The target was CutA, a divalent-cation tolerance protein from Chlamydiota, and the binder was an antibody Fv. The site was a largely helical surface bordered by loops. Binding was never measured: every structure and outcome here is a computational prediction.

Target sequence: MSHKWPICVNKKGFVQIYWTCGSIGEAREIACYLVENHLVACANIIPNVESVYLWKEKLESGAEVKVIFKTREEKFEAVKETILQRCSYDVPEILQVPITDGHQPYLDWVASQMPKP

Starting Fv: VH: DVQLQESGPSLVKPSQTLSLTCSVTGDSVTRGLSSWIRKFPGNRLEYMGFVKSNGKAYYNPSLKSRISITRDTSKNQYYLDLNSVTTEDTATYYCANFDLEYWGQGTLVTVSA VL: DIVLTQSPATLSVTPGNSVSLSCRASQSVSILLHWYQQKSHESPRLLIKYANILESGIPSRFSGSGSGTDFTLSINSVETEDFGMYFCQQSSGFTSTFGGGTKLEIK

This is the structural model for those sequences.
Amino acid sequence: MSHKWPICVNKKGFVQIYWTCGSIGEAREIACYLVENHLVACANIIPNVESVYLWKEKLESGAEVKVIFKTREEKFEAVKETILQRCSYDVPEILQVPITDGHQPYLDWVASQMPKP
Amino acid sequence: DVQLQESGPSLVKPSQTLSLTCSVTGDSVTRGLSSWIRKFPGNRLEYMGFVKSNGKAYYNPSLKSRISITRDTSKNQYYLDLNSVTTEDTATYYCANFDLEYWGQGTLVTVSA
Amino acid sequence: DIVLTQSPATLSVTPGNSVSLSCRASQSVSILLHWYQQKSHESPRLLIKYANILESGIPSRFSGSGSGTDFTLSINSVETEDFGMYFCQQSSGFTSTFGGGTKLEIK
């Protein structure tokens, strides 16, 4: 077959993890813990995120804090459980987004921050 | 640097409430997250529960009807109450941070008539 | 309720030899598995967190491996100070469980 589109081998992954919380203090505290325990390579903390949503059929808006972590896919469950155990929200946003490609020296740095399981 | 110290009675009668205090000094690394663990004769460890920074507590299902874990952040203290004790509650009781990285020295509580 | 089964219950070893201790979970705990040492009359001491991360101040002869349901603590070249009880602990969810322990004793 002359057209050979490589099947993207899922070589593992690196992921972003998106977390939304209610305060900058909580964001800093949990992000520092996750970095110190080698569960994530880094965290980007975005203060003053304006969230808009329906809550009990009413349109609401509020200020929140969004945190974006970079880590390996196999760390997601530990990161999620850590956030759930420590955060104040009962049902926080915690989403895993795969990194399908990136600047390789940066991905190498991410990997270097975490020993493999 | 961070130290946890259990205090309370060493002898409690059956059917009474066992009450212990955990005093934390040094850094606030617990961040309002404190755990209670006990070790039975025979070296079996049992996680009893913890309390989050927002005051919500989570308990081992086997203890849920008898246990209360609370805190007083102004005193940097955490409290364990275990109701209706029996001789099977005889154990060494530890407080620790949530990660179980820092442990108190433990206090032996004997439940005996 | 997640049951952690440690084996063997007792492990006799001559100092200088290497050993491996097993912990098996009744369901996956991902990497949320931690290892503790407890010597007589002491509080438990964290050795390994999150399956394979060595706690600060713990000798490098200790290492951990595994994920999911099967985990191993390895001690390379056991020293006399290593004798005592070893426990695994899982931290998945809001309540934790411990394994029944492995006693490491001198042969």

Numbering is sequential along each chain. Antibody residues carry VH or VL, and all others belong to the target.

In the starting model, VL lay across Tyr33 and Asn37 to Leu39, and along the helix from Glu77 to Gln85. VH met that helix's end and the following loop, with salt bridges from VH Asp99 to Arg86 and from VH Lys56 to Asp90. This design served as the first lead.

## Candidate 1

VL Ser92His with VL Phe94Arg left predicted binding about the same. In CDR-L3, the histidine hydrogen-bonded to Glu77 and packed against Glu77 and Glu81, where serine had made only glancing contact. The arginine gave up the phenylalanine's packing on Leu84 and Gln85 and merely brushed Asp90. A gain and a loss may have cancelled, and neither mutation was kept.

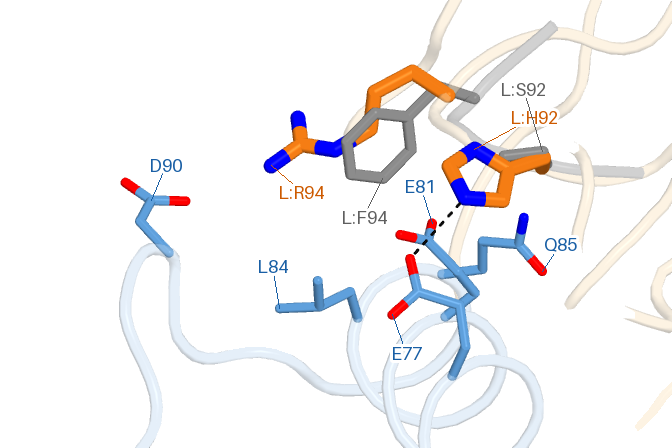
VL Ser92His and VL Phe94Arg near Glu77, Glu81, Leu84, Gln85 and Asp90, with old side chains gray, new ones orange and target residues blue. These views use one predicted model apiece and draw its polar contacts as dashes; the text counts only contacts that most of the models share.

## Candidate 2

Together, VH Lys52Asn and VH Asn54Pro were predicted to improve binding. In CDR-H2, the lysine had hydrogen-bonded to the backbone of Leu84 and Cys87, whereas the shorter asparagine bonded to that of Gln85 and Cys87. The proline packed on Ser88, previously only grazed. VH Ser53 also gained a hydrogen bond to Glu29, and VH Lys56 settled against Ser88. The whole loop apparently seated better, and the pair became part of the current lead.

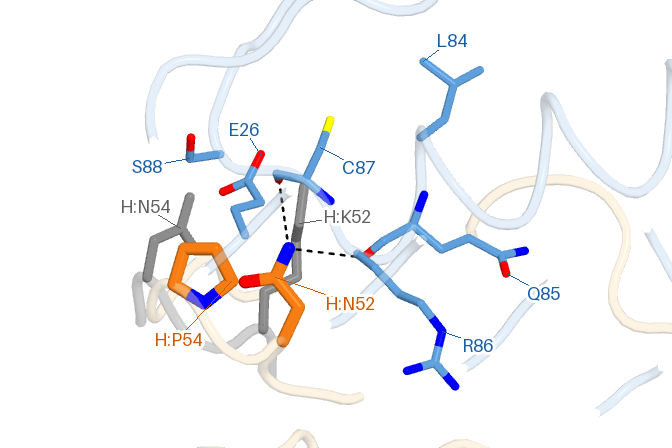
VH Lys52Asn and VH Asn54Pro beside Leu84 through Ser88.

## Candidate 3

With VH Arg31Leu and VL Ile53Val, the Fv was far less likely to bind, by the model. The CDR-H1 arginine had lightly touched Glu29, and the CDR-L2 isoleucine had rested on His38; neither replacement held a steady contact. Losing a positive charge near a glutamate may have mattered, but the two effects could not be separated.

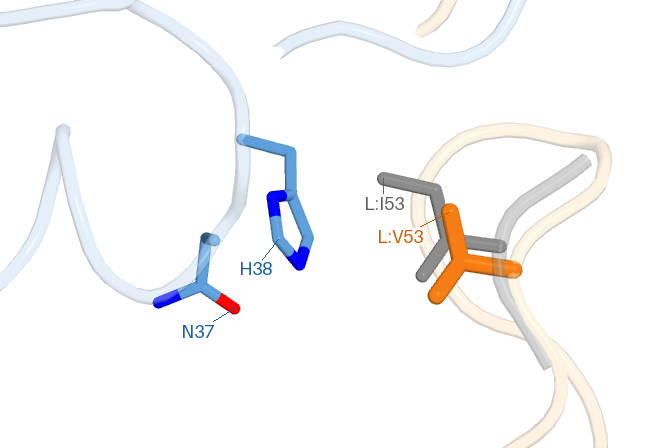
VL Ile53Val beside Asn37 and His38.

## Candidate 4

VH Pro54Asn plus VH Glu101Lys was predicted to impair binding severely. The restored asparagine still packed on Ser88, but the bonds from VH Asn52 to Gln85 and VH Ser53 to Glu29 disappeared, as did the packing of VH Lys56 on Ser88. Proline's rigidity may have organized the loop. VH position 101 had no steady target contact either way, though its charge reversal could have acted indirectly.

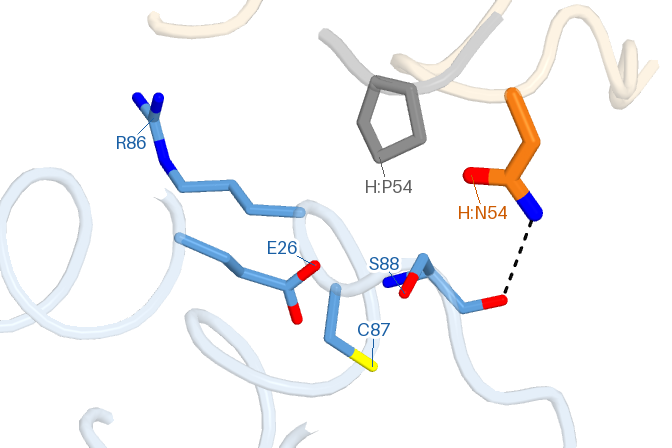
VH Pro54Asn near Glu26, Arg86, Cys87 and Ser88.

## Candidate 5

Combining VH Asn52Tyr, VL Ser30Asp and VL Ser92Thr made binding much less likely, by the model, which could not place the Fv reliably. Tyrosine may have been too bulky where asparagine had bonded to the target backbone, and aspartate brought a negative charge to a position that had packed on Glu77. VL Ser92 had only skimmed Glu81.

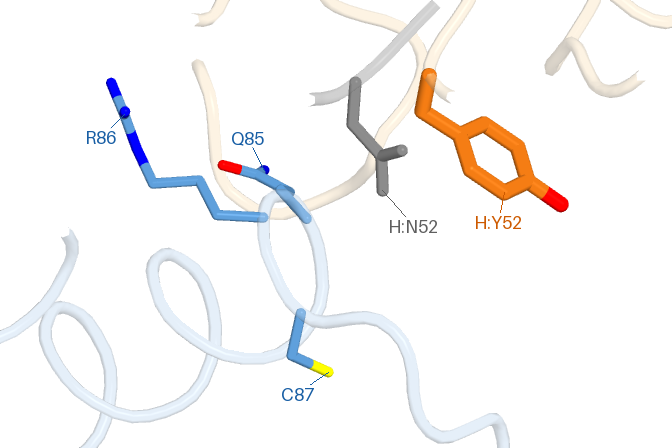
VH Asn52Tyr laid onto the earlier design's pose, near Gln85, Arg86 and Cys87.

## Candidate 6

A large impairment of binding was predicted for VH Arg31Ile, VH Tyr58Thr and VL Tyr50His together. No dependable complex emerged. The two VH residues had been marginal contacts, but VL Tyr50 had hydrogen-bonded to Tyr33 and packed on Asn37 and Leu39. A smaller ring might not span that patch, although this candidate did not isolate it.

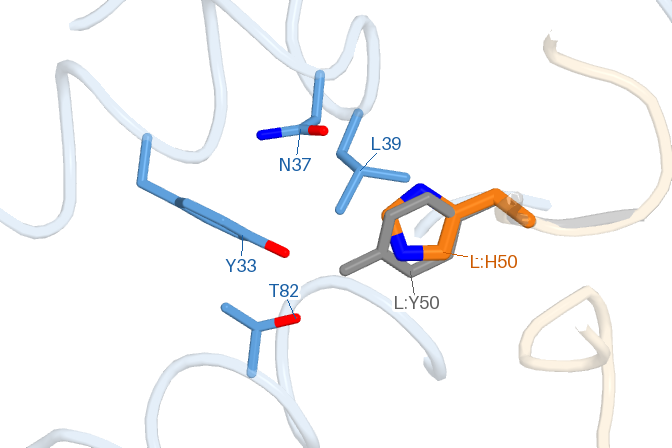
VL Tyr50His laid onto the earlier design's pose, among Tyr33, Asn37, Leu39 and Thr82.

## Candidate 7

VL Lys49Arg alone was predicted to impair binding sharply. At this framework position, arginine kept both the lysine's charge and its hydrogen bond to Asn37, so the contacts did not explain the result.

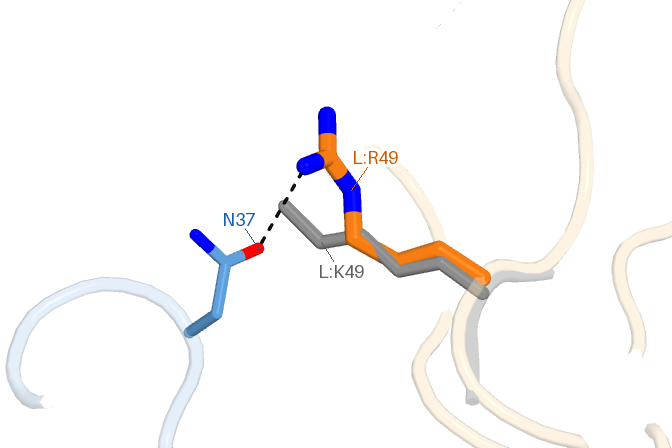
VL Lys49Arg beside Asn37.

## Candidate 8

VL Phe94Ile left the Fv less likely to bind, by the model. The phenylalanine had lain against Leu84 and Gln85, while isoleucine made no lasting contact. Hydrophobicity alone seemed insufficient without the ring's reach and flat face.

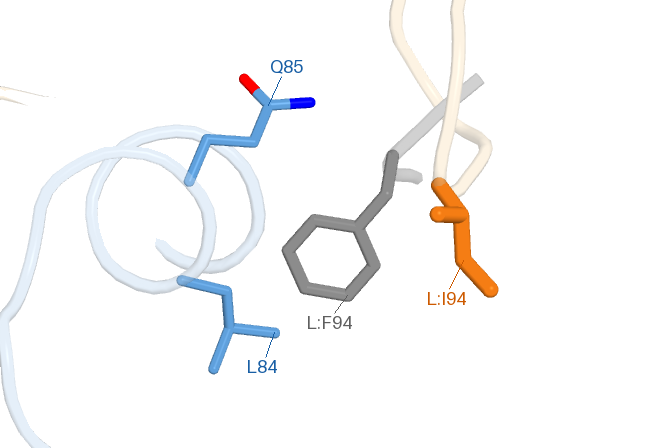
VL Phe94Ile beside Leu84 and Gln85.

## Candidate 9

VL Ser91Phe was predicted to improve binding. This CDR-L3 position kept its backbone hydrogen bond to Gln85, and the new ring packed against the same glutamine. VL Tyr50 gained packing on Tyr33, while VL Ile31 lost a contact with Lys75. Covering more of an already hydrogen-bonded residue probably accounted for the gain, and the mutation joined the current lead.

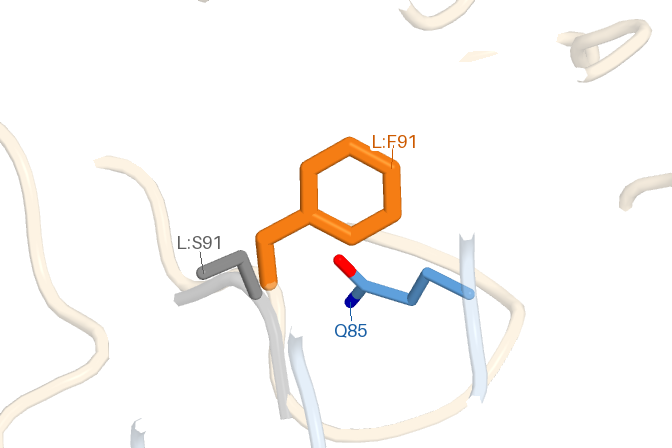
VL Ser91Phe beside Gln85.

## Candidate 10

The combination of VH Gly32Asp, VH Ser53Asn and VL Gly93Leu was far less likely to bind, by the model, and its position on the target was uncertain. The aspartate placed a like charge near Glu29, and the asparagine replaced a serine bonded to that glutamate. VL Gly93 had used its backbone to bond to Glu81 and Gln85, a close approach that leucine might obstruct.

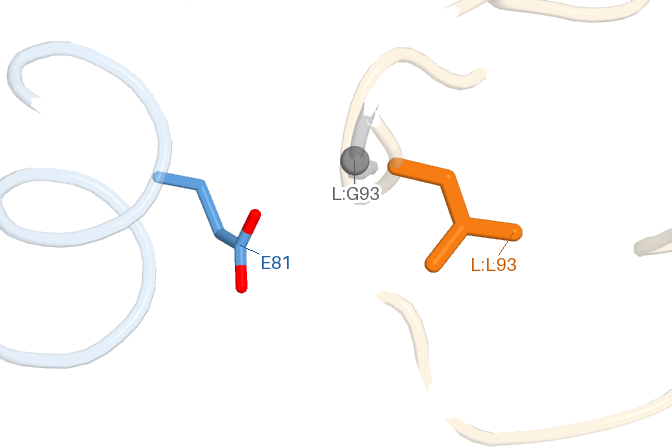
VL Gly93Leu laid onto the earlier design's pose, beside Glu81.

## Candidate 11

On its own, VH Asn52Ile was predicted to impair binding greatly, leaving no convincing placement. In the current lead, the asparagine bonded to the Gln85 backbone and packed on Arg86. Isoleucine is similar in size but branched, and its side chain cannot hydrogen-bond. The position seemed to need a polar group, as lysine had also provided.

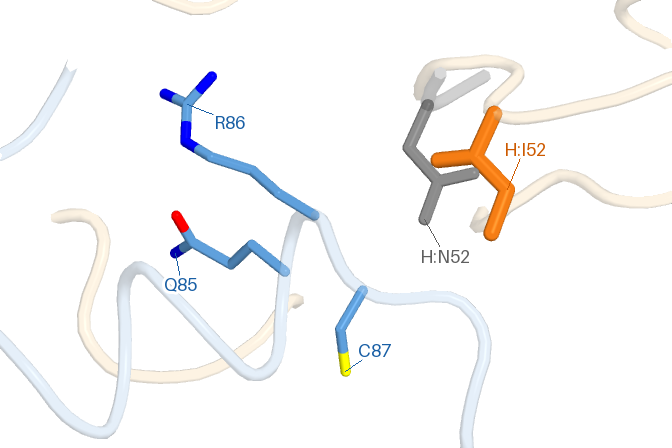
VH Asn52Ile laid onto the earlier design's pose, near Gln85, Arg86 and Cys87.

## Candidate 12

VH Phe50Leu, VL Tyr50Trp and VL Phe94Tyr together made binding less likely, by the model. The leucine lost a faint contact with Gln85. Tryptophan still packed on Tyr33 and Leu39 and reached Ala78, but gave up the Tyr33 hydrogen bond and the Asn37 contact. The new tyrosine retained Leu84 but not Gln85. These losses apparently outweighed the additions, which included VL Leu32 packing on Glu77.

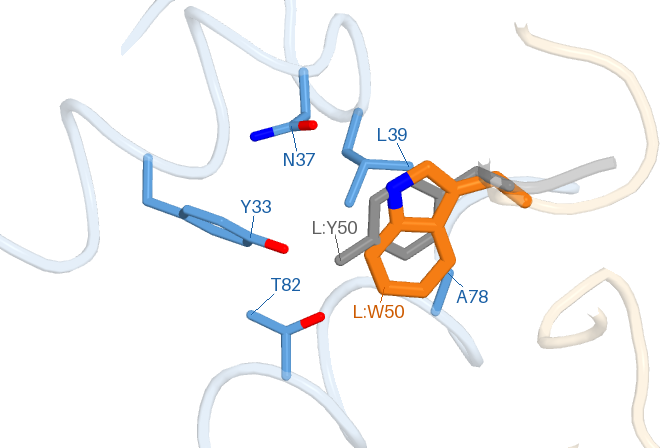
VL Tyr50Trp among Tyr33, Asn37, Leu39, Ala78 and Thr82.

## Candidate 13

Predicted binding was essentially unchanged by VL Ile53Ser. Serine only grazed His38, where isoleucine had packed, while VL Asn52 picked up Pro117 and VH Phe50 packed on Gln85. The His38 contact therefore looked dispensable or easily compensated, suggesting that its loss alone did not explain candidate 3. The current lead stayed as it was.

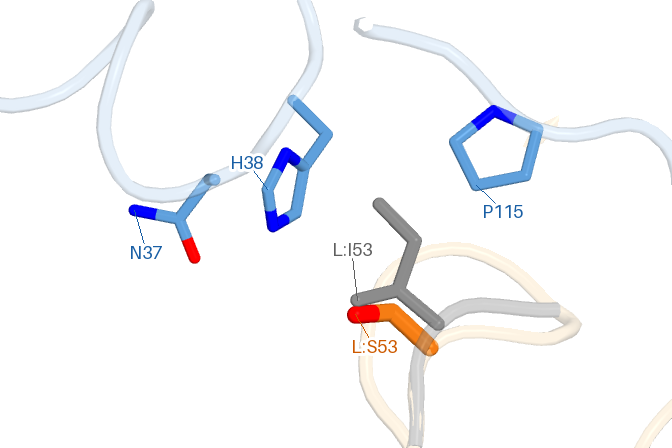
VL Ile53Ser near Asn37, His38 and Pro115.

## Candidate 14

Pairing VH Asp99Ile with VL Ile53Arg was predicted to impair binding heavily, and the model found no trustworthy arrangement. The CDR-H3 aspartate had formed a salt bridge with Arg86 and packed on Tyr33; isoleucine could not supply that charge. Given the tolerance for serine at VL position 53, the lost bridge was the likelier cause, though a bulky arginine beside His38 could have contributed.

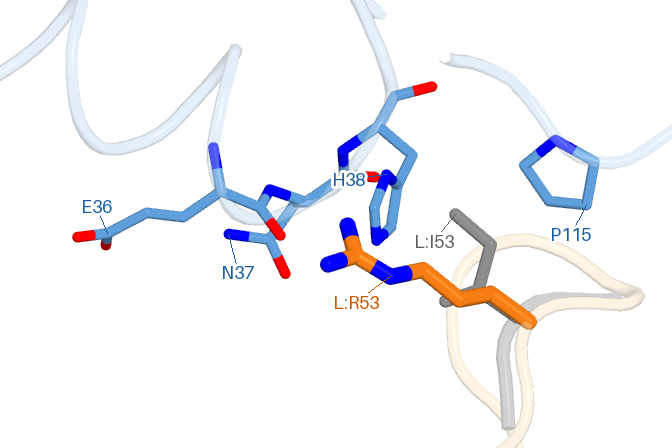
VL Ile53Arg laid onto the earlier design's pose, near Glu36, Asn37, His38 and Pro115.

## Candidate 15

With VH Ser53Leu, the Fv was less likely to bind, by the model. Leucine packed on Glu29 in place of the serine's hydrogen bond. A carboxylate is generally better served by a hydroxyl than by hydrocarbon, and new packing of VH Phe50 on Gln85 apparently did not compensate.

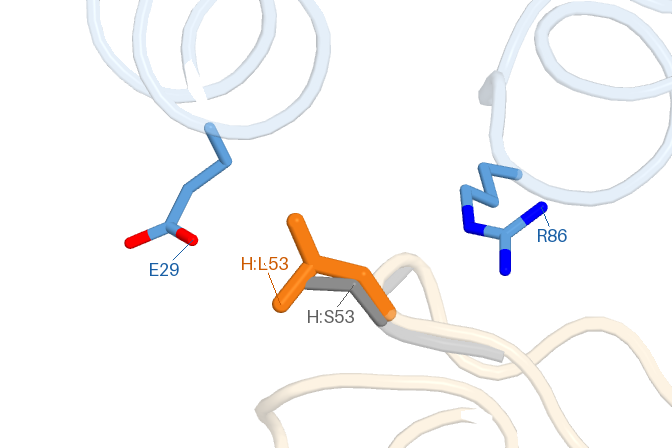
VH Ser53Leu near Glu29 and Arg86.

## Candidate 16

VH Phe50Tyr, VL Ile53Leu and VL Ser92His were jointly predicted to improve binding. The tyrosine turned a faint contact with Gln85 into packing and a hydrogen bond to its backbone. Leucine kept His38 and added Asn37. The histidine again bonded to Glu77 and packed on Glu81, this time with VL Phe94 intact. VH Asn52 also regained its bond to the Cys87 backbone, and VL Asn52 packed on Pro117. No single mutation could be credited, and all three entered the current lead.

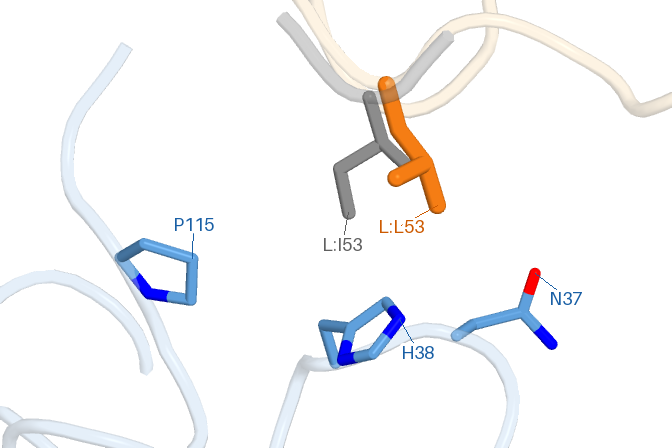
VL Ile53Leu near Asn37, His38 and Pro115.

## Candidate 17

For VL Ser30Ala with VL Lys49Arg, the model predicted a large impairment of binding and gave no reliable complex. The serine had packed on Glu77, and the lysine had bonded to Asn37. Since the arginine had already been costly alone, it was the stronger suspect.

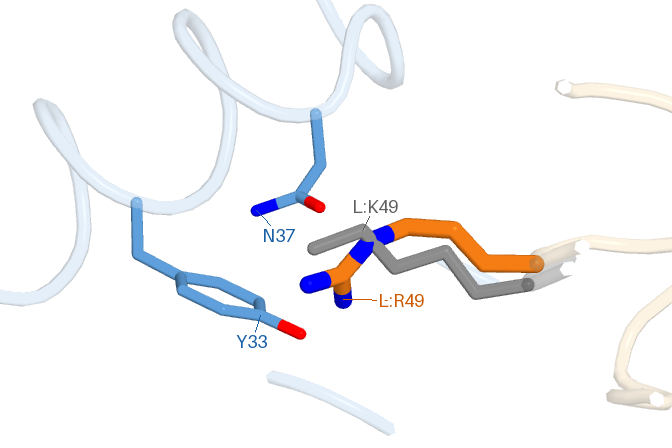
VL Lys49Arg laid onto the earlier design's pose, near Tyr33 and Asn37.

## What the predictions favored

The best design was candidate 16, carrying VH Phe50Tyr, VH Lys52Asn, VH Asn54Pro, VL Ile53Leu, VL Ser91Phe and VL Ser92His. By the model, it was far more likely to bind than the starting Fv, and its interface was confidently predicted.

Its sequence: VH: DVQLQESGPSLVKPSQTLSLTCSVTGDSVTRGLSSWIRKFPGNRLEYMGYVNSPGKAYYNPSLKSRISITRDTSKNQYYLDLNSVTTEDTATYYCANFDLEYWGQGTLVTVSA VL: DIVLTQSPATLSVTPGNSVSLSCRASQSVSILLHWYQQKSHESPRLLIKYANLLESGIPSRFSGSGSGTDFTLSINSVETEDFGMYFCQQFHGFTSTFGGGTKLEIK

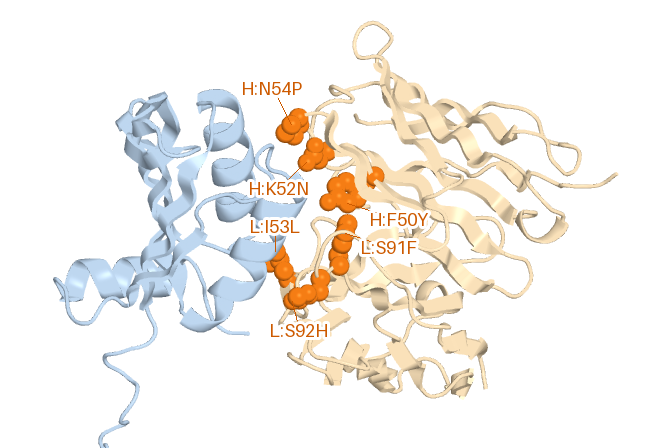
The whole final complex, with the target pale blue, the binder pale orange and side chains that differ from the start as orange spheres.

The predictions favored surrounding Gln85 with aromatic rings, supplied by VH Tyr50, VL Phe91 and VL Phe94, while the backbones of VL Phe91 and VL Gly93 hydrogen-bonded to it. The target backbone at Gln85 and Cys87 suited a compact polar partner, VH Asn52, with VH Pro54 resting on Ser88. Charged residues were best met by opposite charges or hydrogen-bond donors: VH Asp99 for Arg86, VH Lys56 for Asp90, VH Ser53 for Glu29 and VL His92 for Glu77. Around Tyr33 and Asn37, the model preferred VL Tyr50 and VL Lys49, while VL position 53 was more forgiving.

The clearest things to avoid were hydrophobic replacements for the hydrogen-bonding residues at VH positions 52 and 53, isoleucine in place of the ring at VL position 94, and arginine at VL position 49. With less certainty, because they were tried only in combinations, the predictions also disfavored removing the salt bridge to Arg86, enlarging VL Gly93 and placing acidic side chains beside the target's glutamates.